# Designing a minibinder against chromophore lyase CpcS/CpeS 2

A tryptophan stood out among the strand residues that made up most of the binding site on chromophore lyase CpcS/CpeS 2 from Synechococcus sp. It shared the site with phenylalanines, leucines and a number of polar and charged residues, and the binder set against it was a 66-residue minibinder built from five strands. All structures and binding effects here were computed, and only experiments could confirm them.

Target sequence: MTVMEFFALSAGEWMCQRTSHHLAFRRSEGGRSRMQIATLSPADPAVIQVCELFKVDPRRAVGAARVQWNGEQEWDNEEYKGDVVLVPIPDPDNPMRGQLLRDQGYAEKVPVAGTYVMGSDGALTLYTEYEMTESEERIWFASPNLRLRASTVKRFGGFSMASFCSEVRKLSASPSPISAVAESRSL

Starting binder: MIRIERQFKFPDEGIYIIETNYIFEDLGDNVVTITVDITLTSPDGDKEVYLVIVTIRDGKLEVEKN

Computed backbone of the complex, before any changes:
Amino acid sequence: MTVMEFFALSAGEWMCQRTSHHLAFRRSEGGRSRMQIATLSPADPAVIQVCELFKVDPRRAVGAARVQWNGEQEWDNEEYKGDVVLVPIPDPDNPMRGQLLRDQGYAEKVPVAGTYVMGSDGALTLYTEYEMTESEERIWFASPNLRLRASTVKRFGGFSMASFCSEVRKLSASPSPISAVAESRSL
Amino acid sequence: MIRIERQFKFPDEGIYIIETNYIFEDLGDNVVTITVDITLTSPDGDKEVYLVIVTIRDGKLEVEKN
């Protein structure tokens, strides 16, 4: 499975629950969020703009994912939001790995130290490095409607946080056979 | 060893009910295990159960899944 096939399977709306453990404080925290994922074509202006921010030839892009989320509960109020465009740039010798370019919304970008790897088991692994922080995330489908995510953070070379997220697809009414029948017959 | 257990259930919004049980075990020496039991209930009442074990050693992920 290619990274863009993984992003295509990820498209839609997701209800997310995350539990994190902070090793230094020996403390767990939980949170909930809603997440929306859409794929973008390699010709999309957003994809080209991200490539140009990182001085990467846009012809190397194979598309992107746009990820938008907001958190609601134990983590904070409704102001906890995010919006990111993730642009994979496959390695010439192995398209199952490469760079992963990210915009960060309001700020101009520095060169990205992020990478992606598609595993033979269909899991996507993301590696990110920014200032003295390193992260690894592994994302996979337990079923078409259940995405799972395991994450770690290292700060200053030390393991500092572990988290797990379960993400269940919200199948809104459009694909329902009952909704389709109602629209065609009697709505 | 430090053991932290969390249980979480999404409200039914006409789609799926997800019930998760997380067991975080901080074993010291920068080793953490996460054991996750997930029950996904469809709108029709069908249930699927998923078991996941994540071992993290000095920030590196090892995932066992079914």

In the starting model, the target's W140 met binder residues V52, V63 and K65, while the target's F164 met binder Y22, V36, V52 and V54. Binder L61 lay across target E136, E137, R138, A150 and T152. Each trial made one change to the working design, meaning the best binder up to that point.

## Trial 1: I15E

I15E, in a binder loop, was predicted to improve binding. Isoleucine had made no lasting contact with the target. Glutamate formed a salt bridge with target K170, packed against K170 and L171, and hydrogen-bonded to the backbone of L171 and S172 as well as to the S172 side chain. A carboxylate probably suited this target loop because it offered both a positive charge and hydrogen-bond donors. The change was carried forward.

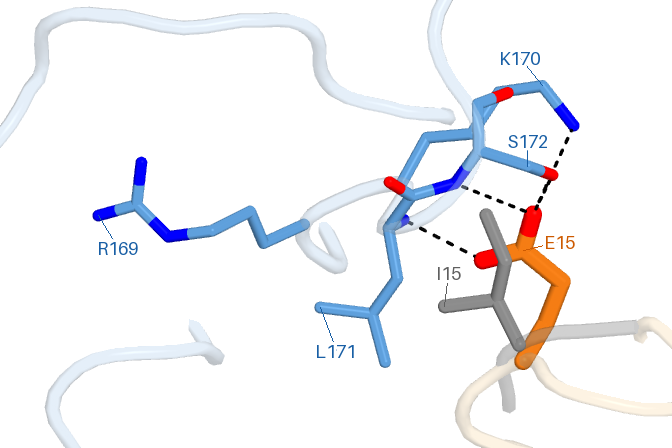
I15E, with the old side chain in gray, the new one in orange and target R169, K170, L171 and S172 in blue. In every panel, a dashed line is a polar contact in that particular model; the text counts only contacts that most of the models share.

## Trial 2: I56F

Predicted binding was unchanged by I56F in the binder's fourth strand. Phenylalanine retained the packing against target T152, F159 and A162 and added S151, while binder L61 lost its contact with target R138 and its hydrogen bond to E136. The patch apparently had room for a ring without rewarding it, and I56 stayed.

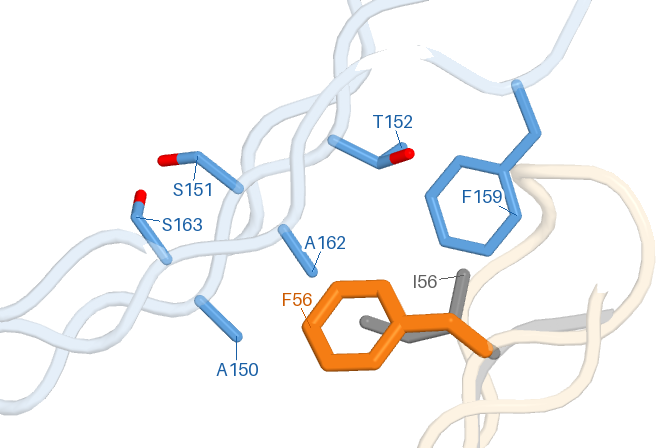
I56F beside target S151, T152, F159 and A162.

## Trial 3: K9D

K9D, in the first strand, left predicted affinity about where it was. Lysine had only grazed target R32, and aspartate only grazed target Q17. So little contact may explain why reversing the charge mattered little. The working design kept K9.

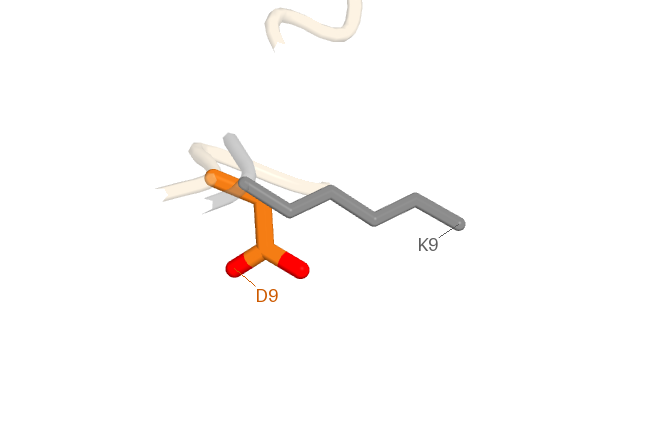
K9D, with no target residue near enough to be drawn.

## Trial 4: D26S

With D26S in the second strand, the binder was predicted to bind about as well as before. Aspartate had brushed target H21 and L23, and serine made no consistent contact. The acid seemed to contribute little at this fringe of the interface, and the change was not adopted.

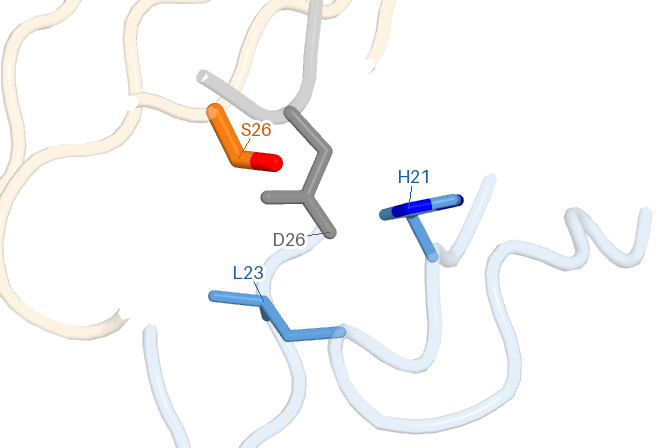
D26S near target H21 and L23.

## Trial 5: G59Y

The loop change G59Y made no clear difference to predicted binding. Glycine had hydrogen-bonded through its backbone to target T152. Tyrosine instead rested on target K154 and S160 and bonded to the backbone of G158, while binder I56 lost touch with target T152. Gains and losses may have cancelled, and G59 remained.

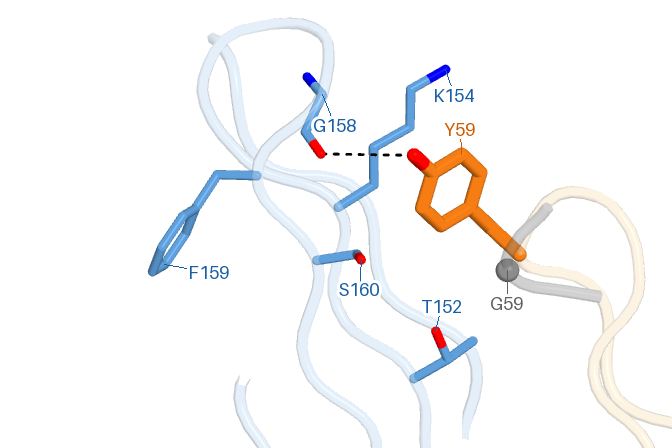
G59Y among target T152, K154, G158 and S160.

## Trial 6: I38F

I38F, in the third strand, was predicted to impair binding. Isoleucine had sat against target L146 and L148, and phenylalanine reached F164 and S166 as well. Other contacts rearranged, with binder I4, Y16 and F24 losing their packing on target H21, V168 and T19, respectively. The ring may have been too bulky for the two surfaces to settle together. I38 was retained.

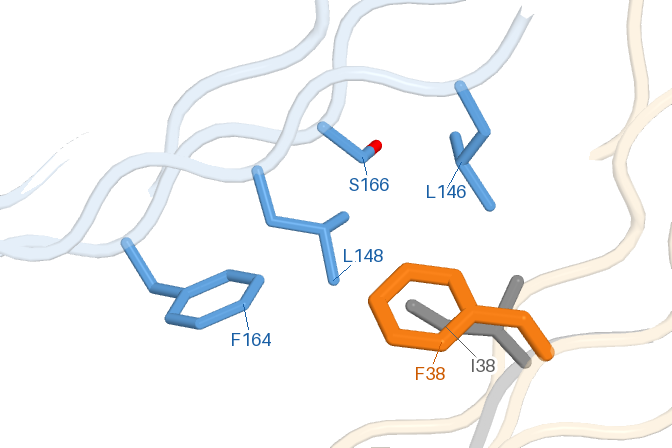
I38F against target L146, L148, F164 and S166.

## Trial 7: I17P

Predicted affinity was lower with I17P in the second strand. Neither side chain held a contact with the target, but neighboring binder E15 lost its hydrogen bond to target L171, and binder Y16 came away from target V168. Proline lacks a backbone NH and fits poorly in strands, so it probably distorted this stretch. The change was discarded.

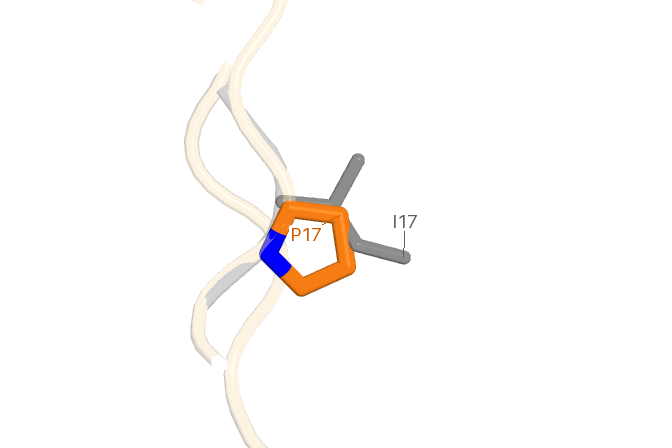
I17P, with no target residue within drawing range.

## Trial 8: F8Y

By the model, F8Y in the first strand left the design about as likely to bind. Both rings packed against target Q17, and the added hydroxyl found no hydrogen-bond partner on the target. F8 stayed in place.

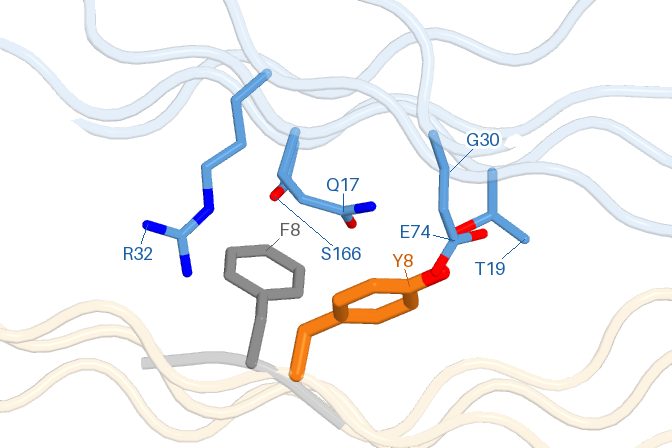
F8Y with target Q17, T19, R32 and S166 nearby.

## Trial 9: V32I

V32I, in the third strand, was neutral for predicted binding. Valine and isoleucine each touched target L23 and F159, suggesting that either branched side chain could serve this hydrophobic patch. The working design kept valine.

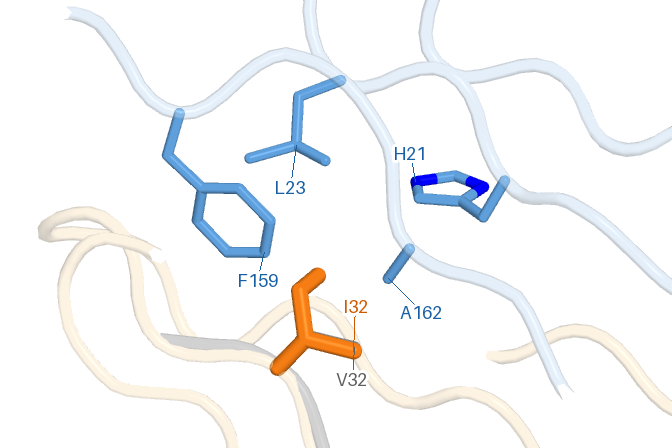
V32I next to target H21, L23, F159 and A162.

## Trial 10: I2L

With I2L in the first strand, the design was predicted to bind slightly more tightly. Leucine lay against target R26 just as isoleucine had, while binder F24 and V32 lost contact with target T19 and L23, respectively. The contacts did not explain the small gain. L2 entered the working design.

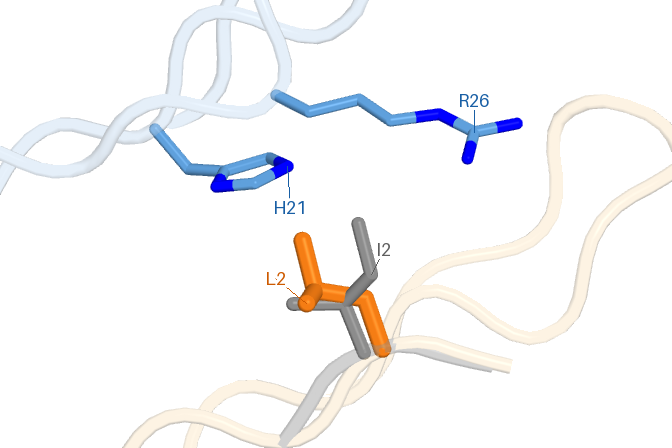
I2L alongside target H21 and R26.

## Trial 11: T20L

Predicted binding was slightly improved by T20L in the second strand. Both residues only skimmed target S166. Nearby, binder Y22 gained packing and a hydrogen bond with target H21, although binder F10 lost target M15 and binder V52 lost target F164. Leucine may have helped indirectly, by repositioning its strand neighbor Y22. The change was kept.

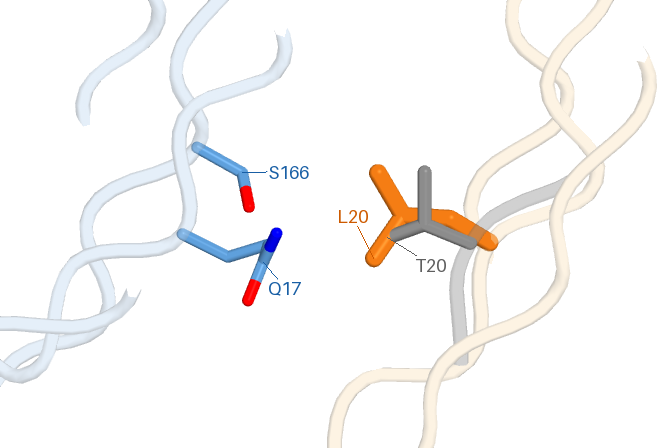
T20L facing target Q17 and S166.

## Trial 12: F10I

F10I, in the first strand, had little effect on predicted affinity. Phenylalanine had touched target Q17 and R32, whereas the smaller isoleucine reached only Q17. An aromatic ring appeared dispensable here, but the change offered no advantage and F10 remained.

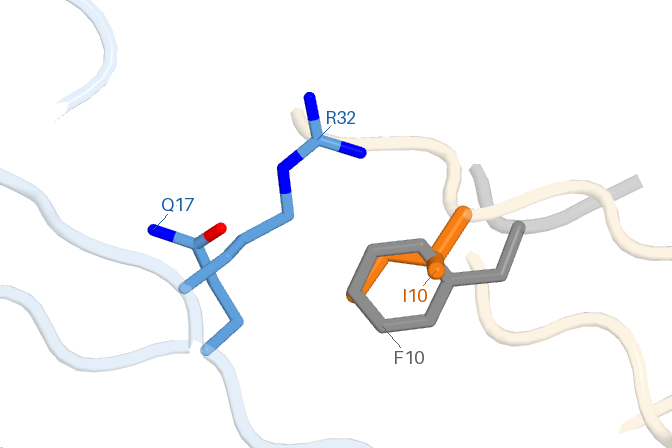
F10I beside target Q17 and R32.

## Trial 13: Q7R

Predicted binding held steady with Q7R, also in the first strand. Neither glutamine nor arginine engaged the target consistently, so the new positive charge presumably had no partner there. The change was set aside.

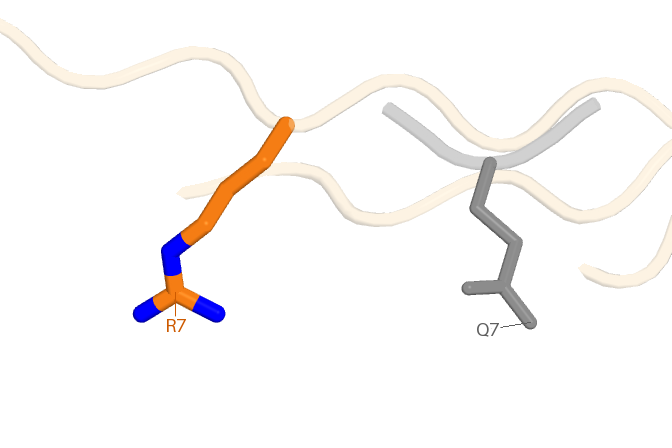
Q7R, with the old binder laid onto the new pose and no target residue close enough to show.

## Trial 14: E15I

E15I, which restored the original loop residue, was predicted to impair binding. The salt bridge to target K170, the packing on L171 and the hydrogen bonds to the backbone of L171 and S172 all disappeared, and isoleucine replaced none of them. The binder also shifted on the target, and its Y16 lost a hydrogen bond to target N145. Together with trial 1, this suggested that glutamate anchored the loop. E15 stayed.

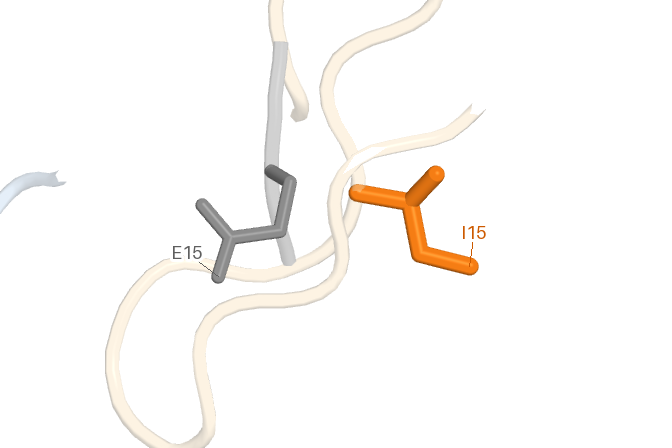
E15I, with the old binder superimposed on the new pose and no target residue near enough to appear.

## Trial 15: F24Y

F24Y, in the second strand, was predicted neither to improve nor to impair binding. Tyrosine rested on target H21 as phenylalanine had, so the shared ring probably mattered more than the hydroxyl. The working design retained F24.

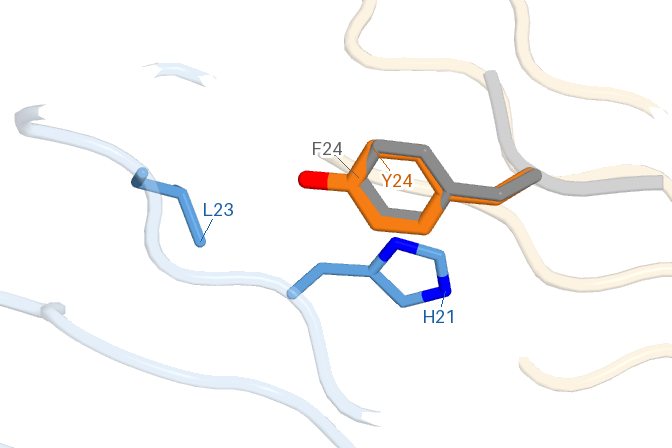
F24Y next to target H21 and L23.

## Trial 16: L61I

Predicted affinity was much the same after L61I in the fifth strand. Isoleucine preserved the packing on target E136, E137, R138, A150 and T152 and added S151, but gave up the backbone hydrogen bond to E136. Either isomer seemed able to cover this surface, and L61 was kept.

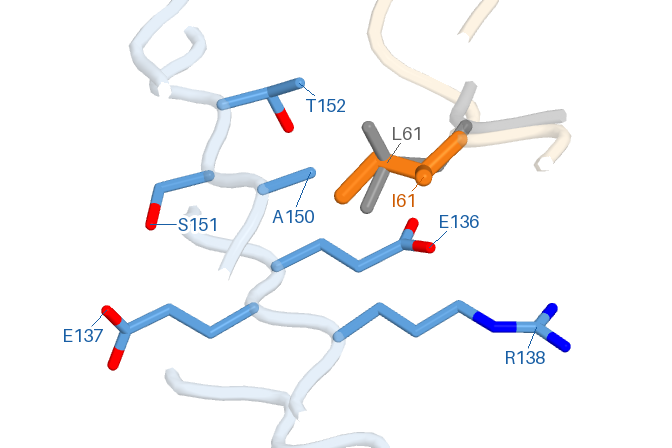
L61I over target E136, E137, R138, A150, S151 and T152.

## Trial 17: D12Y

The loop change D12Y made the design less likely to bind, by the model. Aspartate had been only in marginal contact with target K170 and P177, whereas tyrosine packed against target M15 and I178. Meanwhile, binder Y22 lost its hold on target H21, and binder I34 left target F164. Those losses, or the removal of a negative charge near target K170, may have outweighed the new packing. The change was dropped.

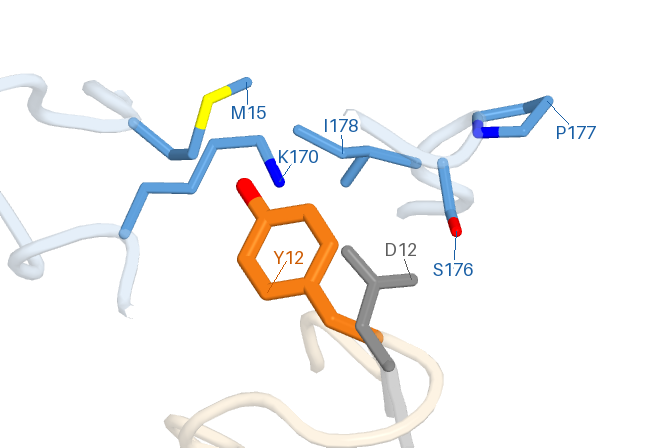
D12Y amid target M15, K170, P177 and I178.

## Trial 18: F10Y

With F10Y in the first strand, predicted binding was essentially unchanged. Tyrosine kept the contacts with target Q17 and R32, added M15 and V168, and hydrogen-bonded to the backbone of C16 and Q17. The cost of stripping water from the hydroxyl may have offset these additions, though the contacts alone did not account for the result. F10 stayed.

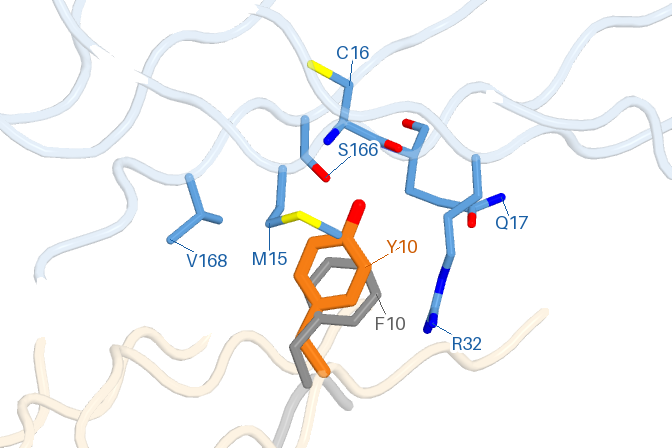
F10Y among target M15, C16, Q17, R32 and V168.

## Trial 19: F24N

The design with F24N in the second strand was predicted to bind more weakly. Asparagine traded the ring's packing on target H21 for hydrogen bonds to target T19 and S28. Binder Y22 also parted from target H21, and binder V32 from target F159. Since tyrosine had been tolerated here, the loss of a large aromatic surface was the likely cause. The change was not carried forward.

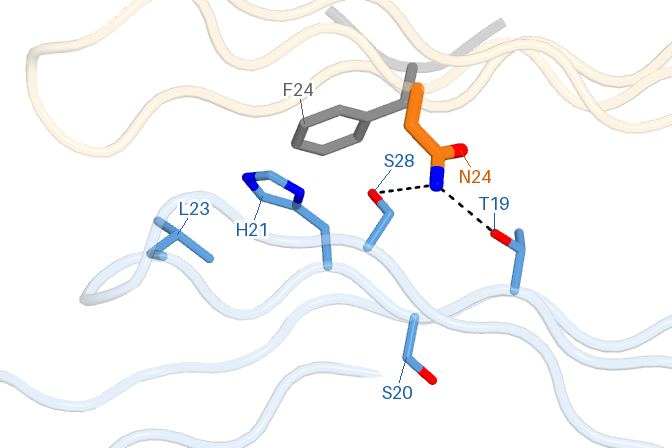
F24N near target T19, H21, L23 and S28.

## The final design: I2L, I15E and T20L

The best design combined I15E, which gave a clear predicted gain, with I2L and T20L, which each gave a slight one. Its predicted binding was far better than that of the starting binder, and its interface was modelled with confidence.

Final binder: MLRIERQFKFPDEGEYIIELNYIFEDLGDNVVTITVDITLTSPDGDKEVYLVIVTIRDGKLEVEKN

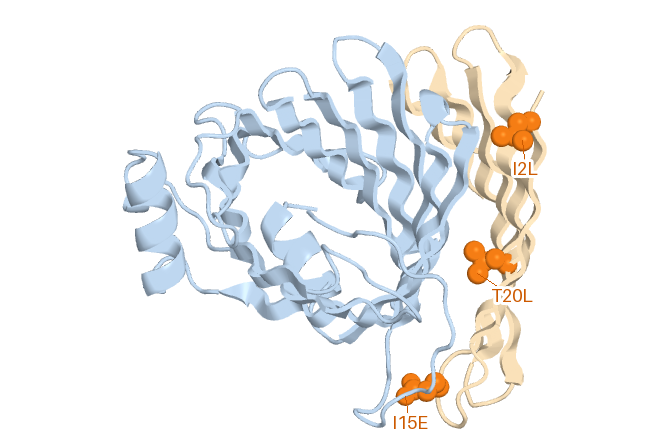
The whole final complex, with the target in pale blue, the binder in pale orange and the side chains changed by I2L, I15E and T20L as orange spheres.

## What the predictions favored

The modelled interface rested on a broad hydrophobic face of the binder's strands. Binder V52 and V63 covered target W140, joined by binder K65, which also formed a salt bridge with target D121. Binder Y22, I34, V36 and V54 surrounded target F164, and binder Y16 bonded to target N145. None of these binder positions was varied, so their roles were inferred from structure alone.

Among the binder positions tested, the predictions most clearly favored glutamate at 15, facing the target's K170, L171 and S172. They also favored an aromatic ring at 24 against target H21, isoleucine over phenylalanine at 38 against target L148, and aspartate over tyrosine at 12. Leucine was slightly preferred at 2 and 20, while 10, 32, 56 and 61 accepted the other hydrophobic side chains tried.

The changes to avoid, by the model, were a bulky ring at binder position 12 or 38, a small polar residue at 24, loss of the acid at 15, and proline within the strand at 17. Extra contacts alone were a poor guide, since larger side chains at 10, 38, 56 and 59 reached more of the target without raising predicted affinity.